# Substitutions in an antibody Fv against an archaeal nucleotidyl transferase domain protein

Our target was a polymerase nucleotidyl transferase domain-containing protein from Archaea, possibly just one domain of it. The site was a largely helical surface, with aromatic side chains lying among charged ones.

Here is the target sequence: MHTLRRVDIGKREEILEEVEEFSGDLGERFNCEVYLYGSFVRGDIHEGSDIDLIIVGNFKERFFDRIGKILDLTDLPIEPLVYTRNEFDAMKRDNLFIKSVLKGARRLV

And here is the antibody Fv we started from: VH: QVQLVQSGAEVKKPGASVKVSCKASGYTFTKYSINWVRQAPGQGLEWMGEIIIIPGLVYYDEKFQGRVTMTRDTSISTAYMELSRLRSDDTAVYYCARMGNELYDGEDYWGQGTTVTVSS VL: DIQMTQSPSFLSASVGDRVTITCRASQSISDNLAWYQQKPEKAPKRLIYKASTLDSGVPSRFSGSGSGTEFTLTISSLQPEDFATYYCQQYKSDLLTFGQGTKLEIK

The two are predicted to dock like this:
């Protein structure tokens, strides 16, 4: 079970600093890339907003187990999508969702 | 109530293709995956593959790699499995399933099965 | 590729008996194992996941144990509705596999 905090919209910059710090931790731990997208990049947040992350690295677990592994490391209200590098590289070329997300994403690691 | 409803039985000749549909209702289709499992007459269960609905990422068992294509249409909450170059030993019941996971909903849900018969 | 081997393939038993079905993985799958029950002409029904956790609504006479490569399903007092085929299934990696099945029939 993963317990997540709610976003305090009056403290967006503080939340972003926490997300950047957490992303740095992920990069060191997993040698991964981390992208922020969605409402936090646009500044379009409310209480209950999720922090949308894409994490790309050398992961061996089943897709949903990778997500659980990341969620175990934080109580930030993140919604991580976790891909292997091969999966992500293929999707960058021909997946409409990934292509759309990356147009507005901010690379954190 | 979660429900997976599959398309009807098919009779095919060797060399043809079949496309089975699986319409989901009662849950947020895009948050999950769909697995495909088949069972030949009198035989055990055989996992064929999985599609992660967002972003459409697929995993195929090597036995079917090159012959199977799994897709979905999120606008109608429907997953598809297409098997090409059919042989008589592809005669089976084909199931779609939303297999439970720890992140969302721990319960399994299975479609009713689609009988595909391949005969000359 | 993780192979799952069940034993026995066939089991004959009476109502009230205690039965045990075993499943062996070709490499460690930790506790990433599920048990399925299937009755004729029906879709499979999951009974147990994470090796030992019962699904909602599954009678307590069913239990699972094991970790790593060796797993068991036990039915402590067989009921008429338990005569079915049972499958183990590993979900350690993205490529899932089922065991070959154990058919449990009335003696």
């Amino acid at each position: 079970m993963h317990t997540l905090r709610r976003v305090d919209i009056g403290k967006r910059e503080e939340i972003l600093e926490e997300v950047e710090e957490f992303s740095g931790d992920l990069g060191e731990r997993f040698n991964c890339e981390v992208y922020l997208y969605g409402s936090f990049v646009r500044g379009d947040i409310h209480e209950g907003s999720d922090i949308d992350l894409i994490i790309v690295g050398n992961f061996k677990e089943r897709f949903f187990d990778r997500i659980g592994k990341i969620l175990d490391l934080t109580d930030l209200p993140i919604e991580p999508l976790v891909y292997t590098r091969n999966e992500f590289d293929a999707m960058k070329r021909d997946n409409l969702f990934i292509k759309s997300v990356l147009k507005g994403a901010r690379r954190l690691v | 109530q979660v429900q997976l409803v599959q398309s009807g039985a098919e009779v095919k000749k060797p060399g043809a293709s079949v496309k089975v549909s699986c319409k989901a209702s009662g849950y947020t289709f895009t948050k999950y995956s769909i697995n495909w499992v088949r069972q030949a007459p009198g035989q055990g269960l055989e996992w064929m593959g999985e599609i992660i609905i967002i972003p459409g990422l697929v995993y195929y068992d090597e036995k079917f790699q090159g012959r199977v294509t799994m897709t979905r249409d999120t606008s109608i909450s429907t997953a598809y499995m297409e098997l090409s170059r059919l042989r008589s030993d592809d005669t089976a019941v084909y199931y779609c399933a939303r297999m439970g996971n720890e992140l969302y909903d721990g319960e399994d849900y299975w479609g009713q099965g689609t009988t595909v018969t391949v005969s000359s | 590729d993780i192979q799952m081997t069940q034993s026995p393939s066939f089991l004959s038993a009476s109502v009230g008996d205690r039965v045990t079905i075993t499943c062996r993985a070709s490499q460690s799958i930790s506790d990433n194992l599920a048990w399925y029950q299937q009755k004729p002409e029906k879709a499979p029904k999951r009974l147990i996941y994470k090796a030992s956790t019962l699904d909602s609504g599954v009678p307590s006479r069913f239990s699972g144990s094991g970790s790593g490569t060796e797993f068991t399903l036990t039915i402590s007092s067989l009921q008429p509705e338990d005569f079915a085929t049972y499958y183990c299934q590993q979900y350690k990696s993205d490529l899932l596999t089922f065991g070959q099945g154990t058919k449990l029939e009335i003696k």

The structures and binding effects were all computed rather than measured, so they may be mistaken. I'll write H: and L: for the binder's heavy and light chains and leave target residues unprefixed. Numbering is sequential along each chain, without an antibody scheme. Each trial was compared with the baseline, meaning the best design up to that point.

## Trial 1: H:Y59→R + H:Y104→F

Let's begin with two tyrosines. H:Y59, in CDR-H2, hydrogen-bonded to E87, while H:Y104, in CDR-H3, rested against F64. They became arginine and phenylalanine, and the predicted effect was negative.

H:F104 still met F64, but H:R59 lost the bond to E87 and sat near the similarly charged R66. Backbone hydrogen bonds shifted elsewhere, and H:P55 left Y83. An arginine can look attractive beside a glutamate until you check the other neighbours. Repulsion was a plausible cause, though the pair was tested, and dropped, together.

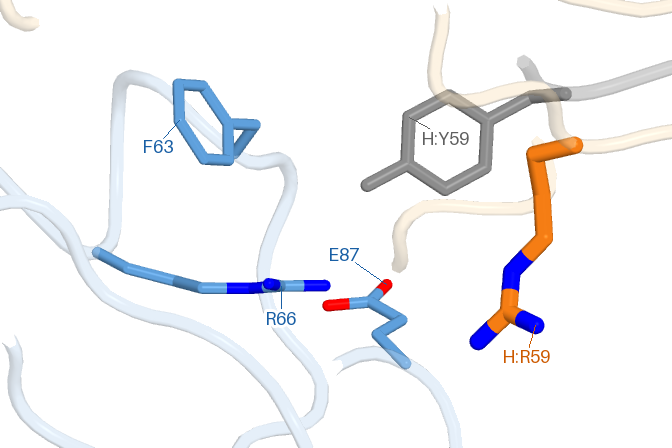
H:Y59→R is shown with the old side chain in gray, the new one in orange, and target residues F63, R66 and E87 in blue. In every panel, a dashed line is a polar contact in that particular model; the text follows the consensus of the predictions, so the two can differ.

## Trial 2: L:Y91→D

Over in CDR-L3, L:Y91 lay against R62. With aspartate in its place, the predicted effect was neutral, and the baseline stayed.

L:D91 also lay against R62, without the salt bridge you might have expected. Apparently this contact did not require an aromatic ring.

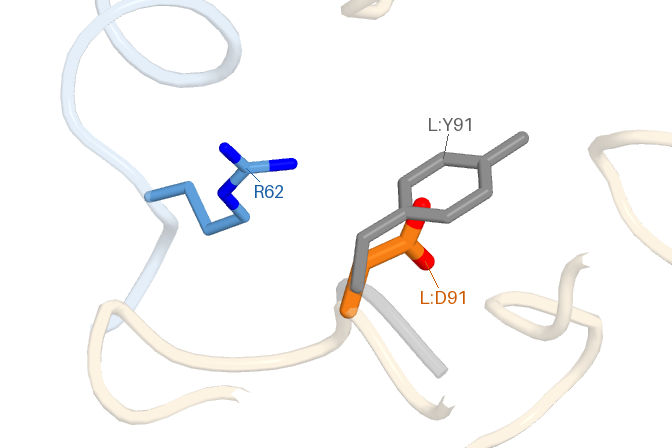
L:Y91→D is shown beside target residue R62.

## Trial 3: L:D94→W

Next, tryptophan replaced L:D94 in the same loop. The aspartate had touched R62, hydrogen-bonded to the backbone of F63 and formed a salt bridge with R66, while sitting near the negative charge of E87. The predicted effect came out neutral, so the substitution was not kept.

L:W94 exchanged all that for packing and a backbone hydrogen bond with K60. CDR-H3 gained hydrogen bonds to R62 and D65, while H:P55 lost Y83 and F97. The gains and losses may have roughly cancelled.

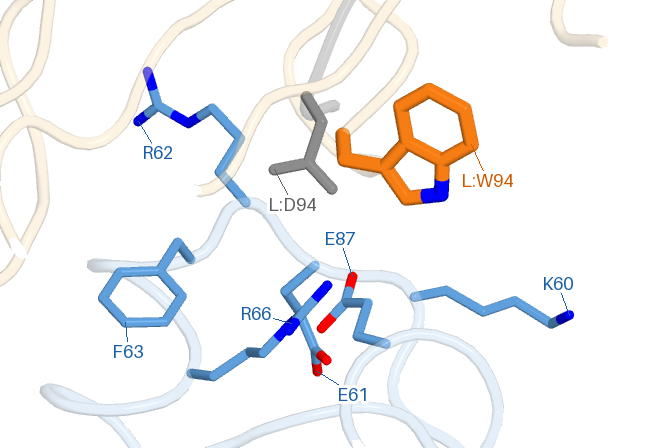
L:D94→W appears with target residues K60, R62, F63, R66 and E87.

## Trial 4: H:I54→V

H:I54, in CDR-H2, had no consistent contact with the target. What happened when it was shortened to valine? The predicted effect was neutral, and isoleucine stayed.

H:V54 did settle against F97, a reminder that an extra contact in a model need not improve the design.

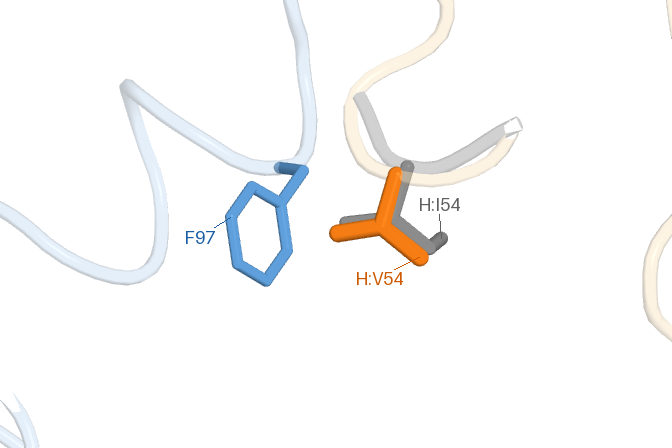
H:I54→V is drawn with target residue F97.

## Trial 5: H:E50→W + L:K92→Y

Here tryptophan replaced H:E50, which formed a salt bridge from CDR-H2 to R62, and tyrosine replaced L:K92, which only grazed that arginine from CDR-L3. The predicted effect was strongly negative, and both were discarded.

The binder could no longer be placed reliably on the target, so I have no new contacts to describe. Swapping a charge partner for a bulky ring seems a likely cause, but the light-chain substitution may have contributed.

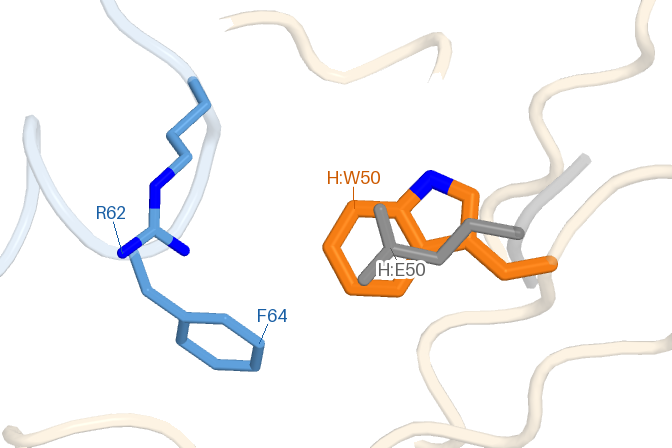
H:E50→W is shown with target residues R62 and F64.

## Trial 6: L:Y91→L + L:S93→N

Back in CDR-L3, L:Y91 leaned on R62 and L:S93 just brushed it. Changing them to leucine and asparagine had a strongly negative predicted effect, leaving the baseline as it was.

The new residues met R62 much as the old ones had, although H:L103 lost its contact with I67. The contacts did not really explain so large a drop, or tell us which substitution caused it.

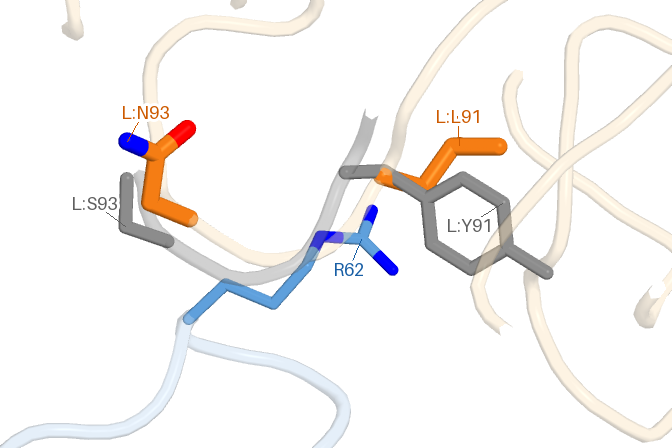
L:Y91→L + L:S93→N are drawn with target residue R62.

## Trial 7: H:E102→P + L:L95→P

Now proline went into both CDR-H3 and CDR-L3, replacing H:E102 and L:L95, neither of which held a stable contact with the target. The predicted effect was positive, and this pair entered the baseline.

H:P102 only skimmed F64 and D65, and L:P95 still had no lasting contact. Its neighbour L:D94, however, moved its salt bridge from R66 to R62, gave up its bond to F63 and escaped the like charge of E87. Proline restricts the backbone, so the loops may have been held in more suitable shapes. Removing a glutamate near D65 could also have helped. We can't credit either proline alone.

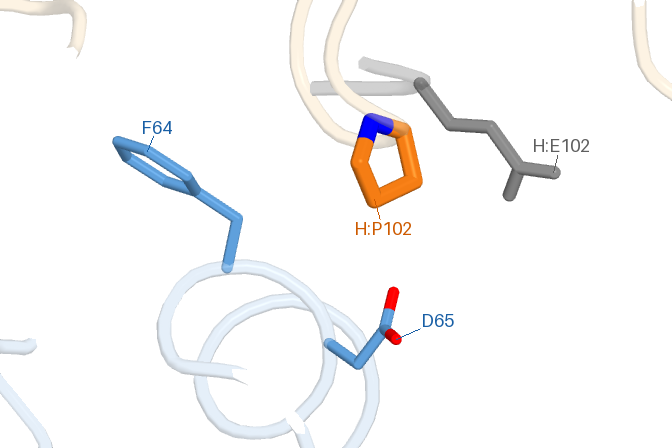
H:E102→P appears with target residues F64 and D65.

## Trial 8: H:P55→V + L:D94→Q

In this baseline, H:P55 of CDR-H2 nestled against Y83, M91 and F97, its backbone hydrogen-bonded to N95. It became valine, while L:D94, now paired with R62, became glutamine. Together they had a negative predicted effect and were not retained.

H:V55 kept N95 and F97 but lost Y83 and M91, and uncharged L:Q94 hardly reached R62. Poorer hydrophobic packing, the missing salt bridge or both could have been responsible.

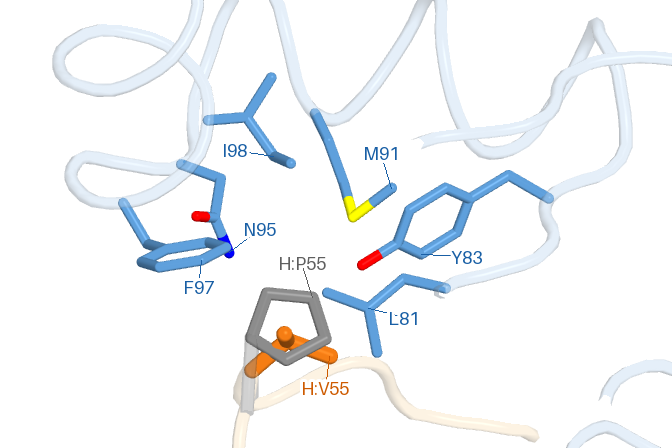
H:P55→V is shown among target residues Y83, M91, N95 and F97.

## Trial 9: H:S33→F + L:L96→Y

Small H:S33, in CDR-H1, sat against F64, and L:L96, in CDR-L3, against R62. They were enlarged to phenylalanine and tyrosine. The predicted effect was strongly negative, so the baseline held.

H:F33 reached both F63 and F64, L:Y96 stayed on R62, and contacts appeared elsewhere with R62, G68 and L71. But H:I52 and H:L103 came off F64, and L:D94 lost its salt bridge. The added bulk may have crowded neighbours that already fitted.

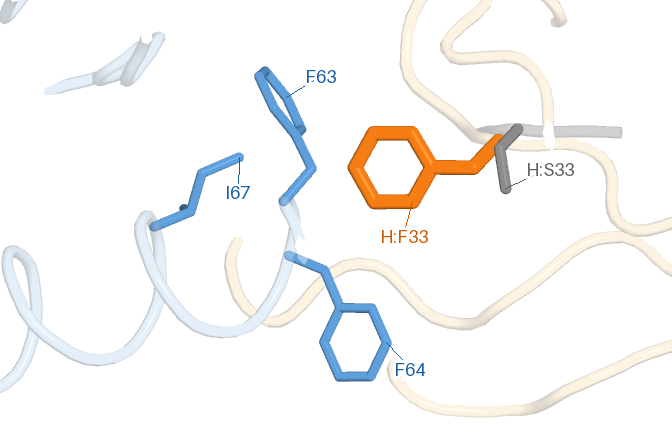
H:S33→F is drawn with target residues F63, F64 and I67.

## Trial 10: H:S33→Y

That same serine against F64 was then changed alone, to tyrosine. This gave a negative predicted effect, and serine stayed.

H:Y33 touched F64 without gaining another partner. Both trials at this position were consistent with there being little room for a ring.

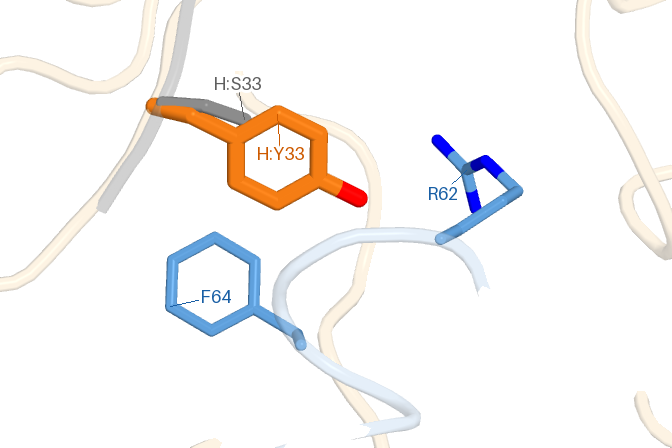
H:S33→Y appears with target residues R62 and F64.

## Trial 11: H:L57→S

H:L57, in CDR-H2, lay across F63, Y83 and E87. When it became serine, the predicted effect was strongly negative, and the substitution was rejected.

H:S57 kept no regular contact with the target. H:L103 also lost F64, and new contacts from H:K31 and H:Y104 to E79 did not compensate. Leucine probably covered an aromatic patch that a short, polar side chain could not.

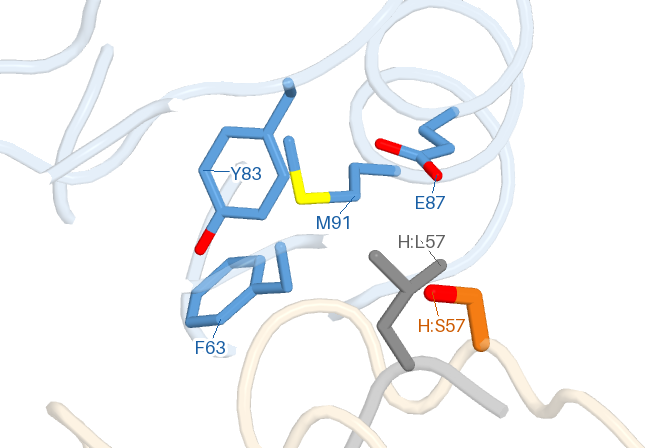
H:L57→S is shown with target residues F63, Y83, E87 and M91.

## Trial 12: L:Y91→W

We return to L:Y91, which in this baseline hydrogen-bonded to R62 through its backbone. For tryptophan, the predicted effect was neutral, and tyrosine remained.

L:W91 made the same bond, as seems reasonable for an interaction that did not use the side chain.

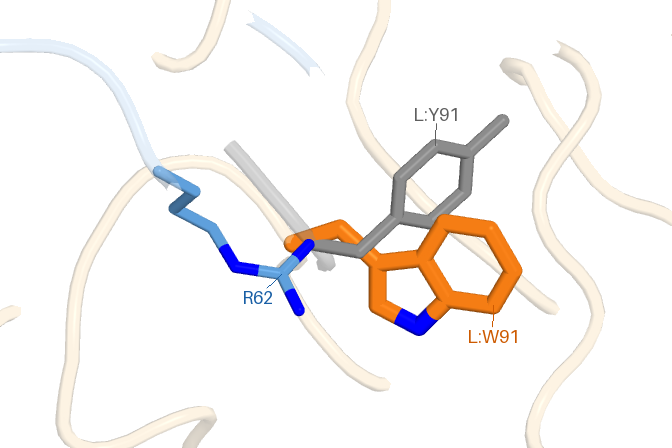
L:Y91→W is drawn beside target residue R62.

## Trial 13: H:I54→V + H:N101→L

By now H:I54 touched F97, while H:N101, in CDR-H3, rested on F64. Valine and leucine replaced them, with a neutral predicted effect, and neither was carried forward.

Each kept its partner, while H:L103 shifted from F64 to G68. The more hydrophobic side chain beside F64 offered no evident advantage in this combination.

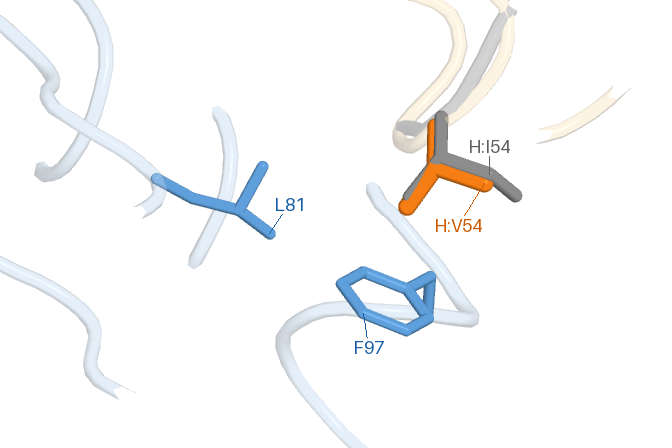
H:I54→V appears with target residues L81 and F97.

## Trial 14: H:Y59→L

H:Y59 both lay against E87 and hydrogen-bonded to it. This time it alone was changed, to leucine. The predicted effect was negative, so tyrosine was retained.

H:L59 scarcely reached E87, and H:I54 lost F97. Since arginine had also lost the E87 bond, tyrosine's reach and hydroxyl group probably mattered here.

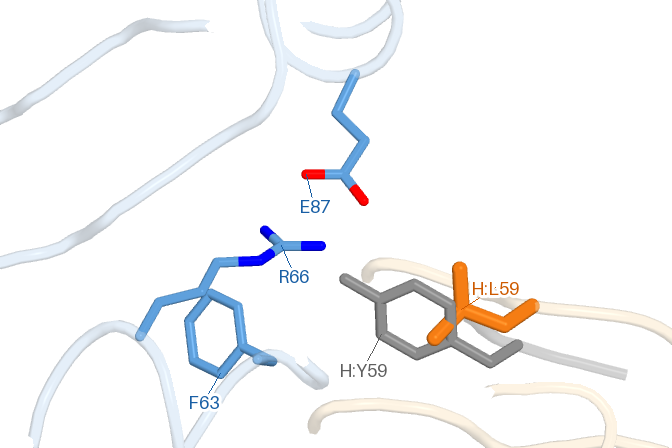
H:Y59→L is shown with target residues F63, R66 and E87.

## Trial 15: H:D108→V

H:D108, near the base of CDR-H3, had no persistent contact with the target. With valine there, the predicted effect was positive, and the substitution joined the baseline.

H:V108 made no such contact either. Instead, H:P102 gained packing against I67 and G68, and H:L103 reached L71, while H:I52 and H:L103 left F64. The benefit was probably indirect, through the way the loop sat on the target helix.

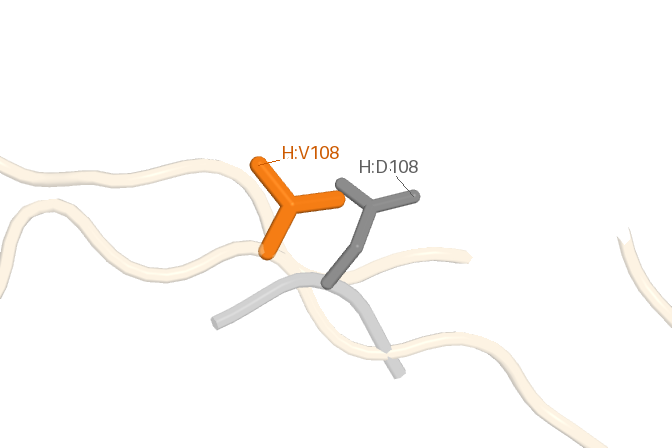
H:D108→V is shown with no target residue close enough to draw.

## What this target wants from a binder

The best design carried H:E102→P + L:L95→P + H:D108→V, and relative to the start their combined predicted effect was strongly positive.

Here is its sequence: VH: QVQLVQSGAEVKKPGASVKVSCKASGYTFTKYSINWVRQAPGQGLEWMGEIIIIPGLVYYDEKFQGRVTMTRDTSISTAYMELSRLRSDDTAVYYCARMGNPLYDGEVYWGQGTTVTVSS VL: DIQMTQSPSFLSASVGDRVTITCRASQSISDNLAWYQQKPEKAPKRLIYKASTLDSGVPSRFSGSGSGTEFTLTISSLQPEDFATYYCQQYKSDPLTFGQGTKLEIK

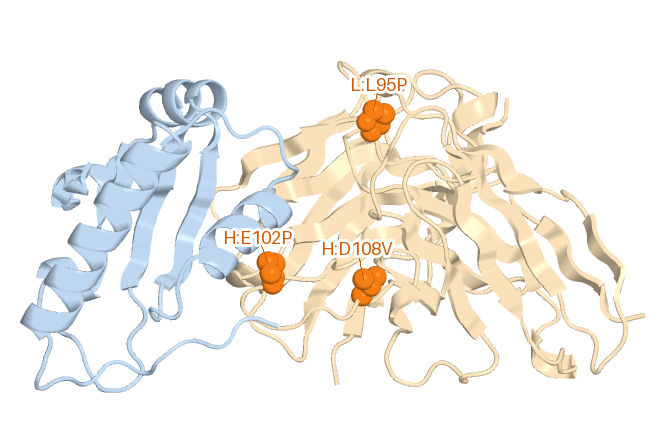
The whole final complex is shown with the target in pale blue, the binder in pale orange and the side chains that differ from the start as orange spheres.

So what should you take away? The predictions favored close, largely hydrophobic packing from CDR-H2. In the confidently modelled final interface, H:I52 met F63, H:I54 met F97, H:P55 covered Y83, M91 and F97, and H:L57 lay on Y83 and E87. Small H:S33 shared F64 with H:N101 and H:P102, and CDR-H3 continued across I67, G68 and L71.

Around that packing, they favored matched polar partners: acidic H:E50 and L:D94 for R62, and tyrosine at H:59 for E87. H:K31 and H:Y104 also engaged E79, though neither was tested alone.

They argued against rings at H:33, a small polar residue at H:57 and replacing H:Y59, and more tentatively against disturbing H:E50 or H:P55. Notice, finally, that every retained substitution replaced a residue with no stable target contact. The predictions favored keeping the contacting side chains while adjusting the loop residues that probably positioned them.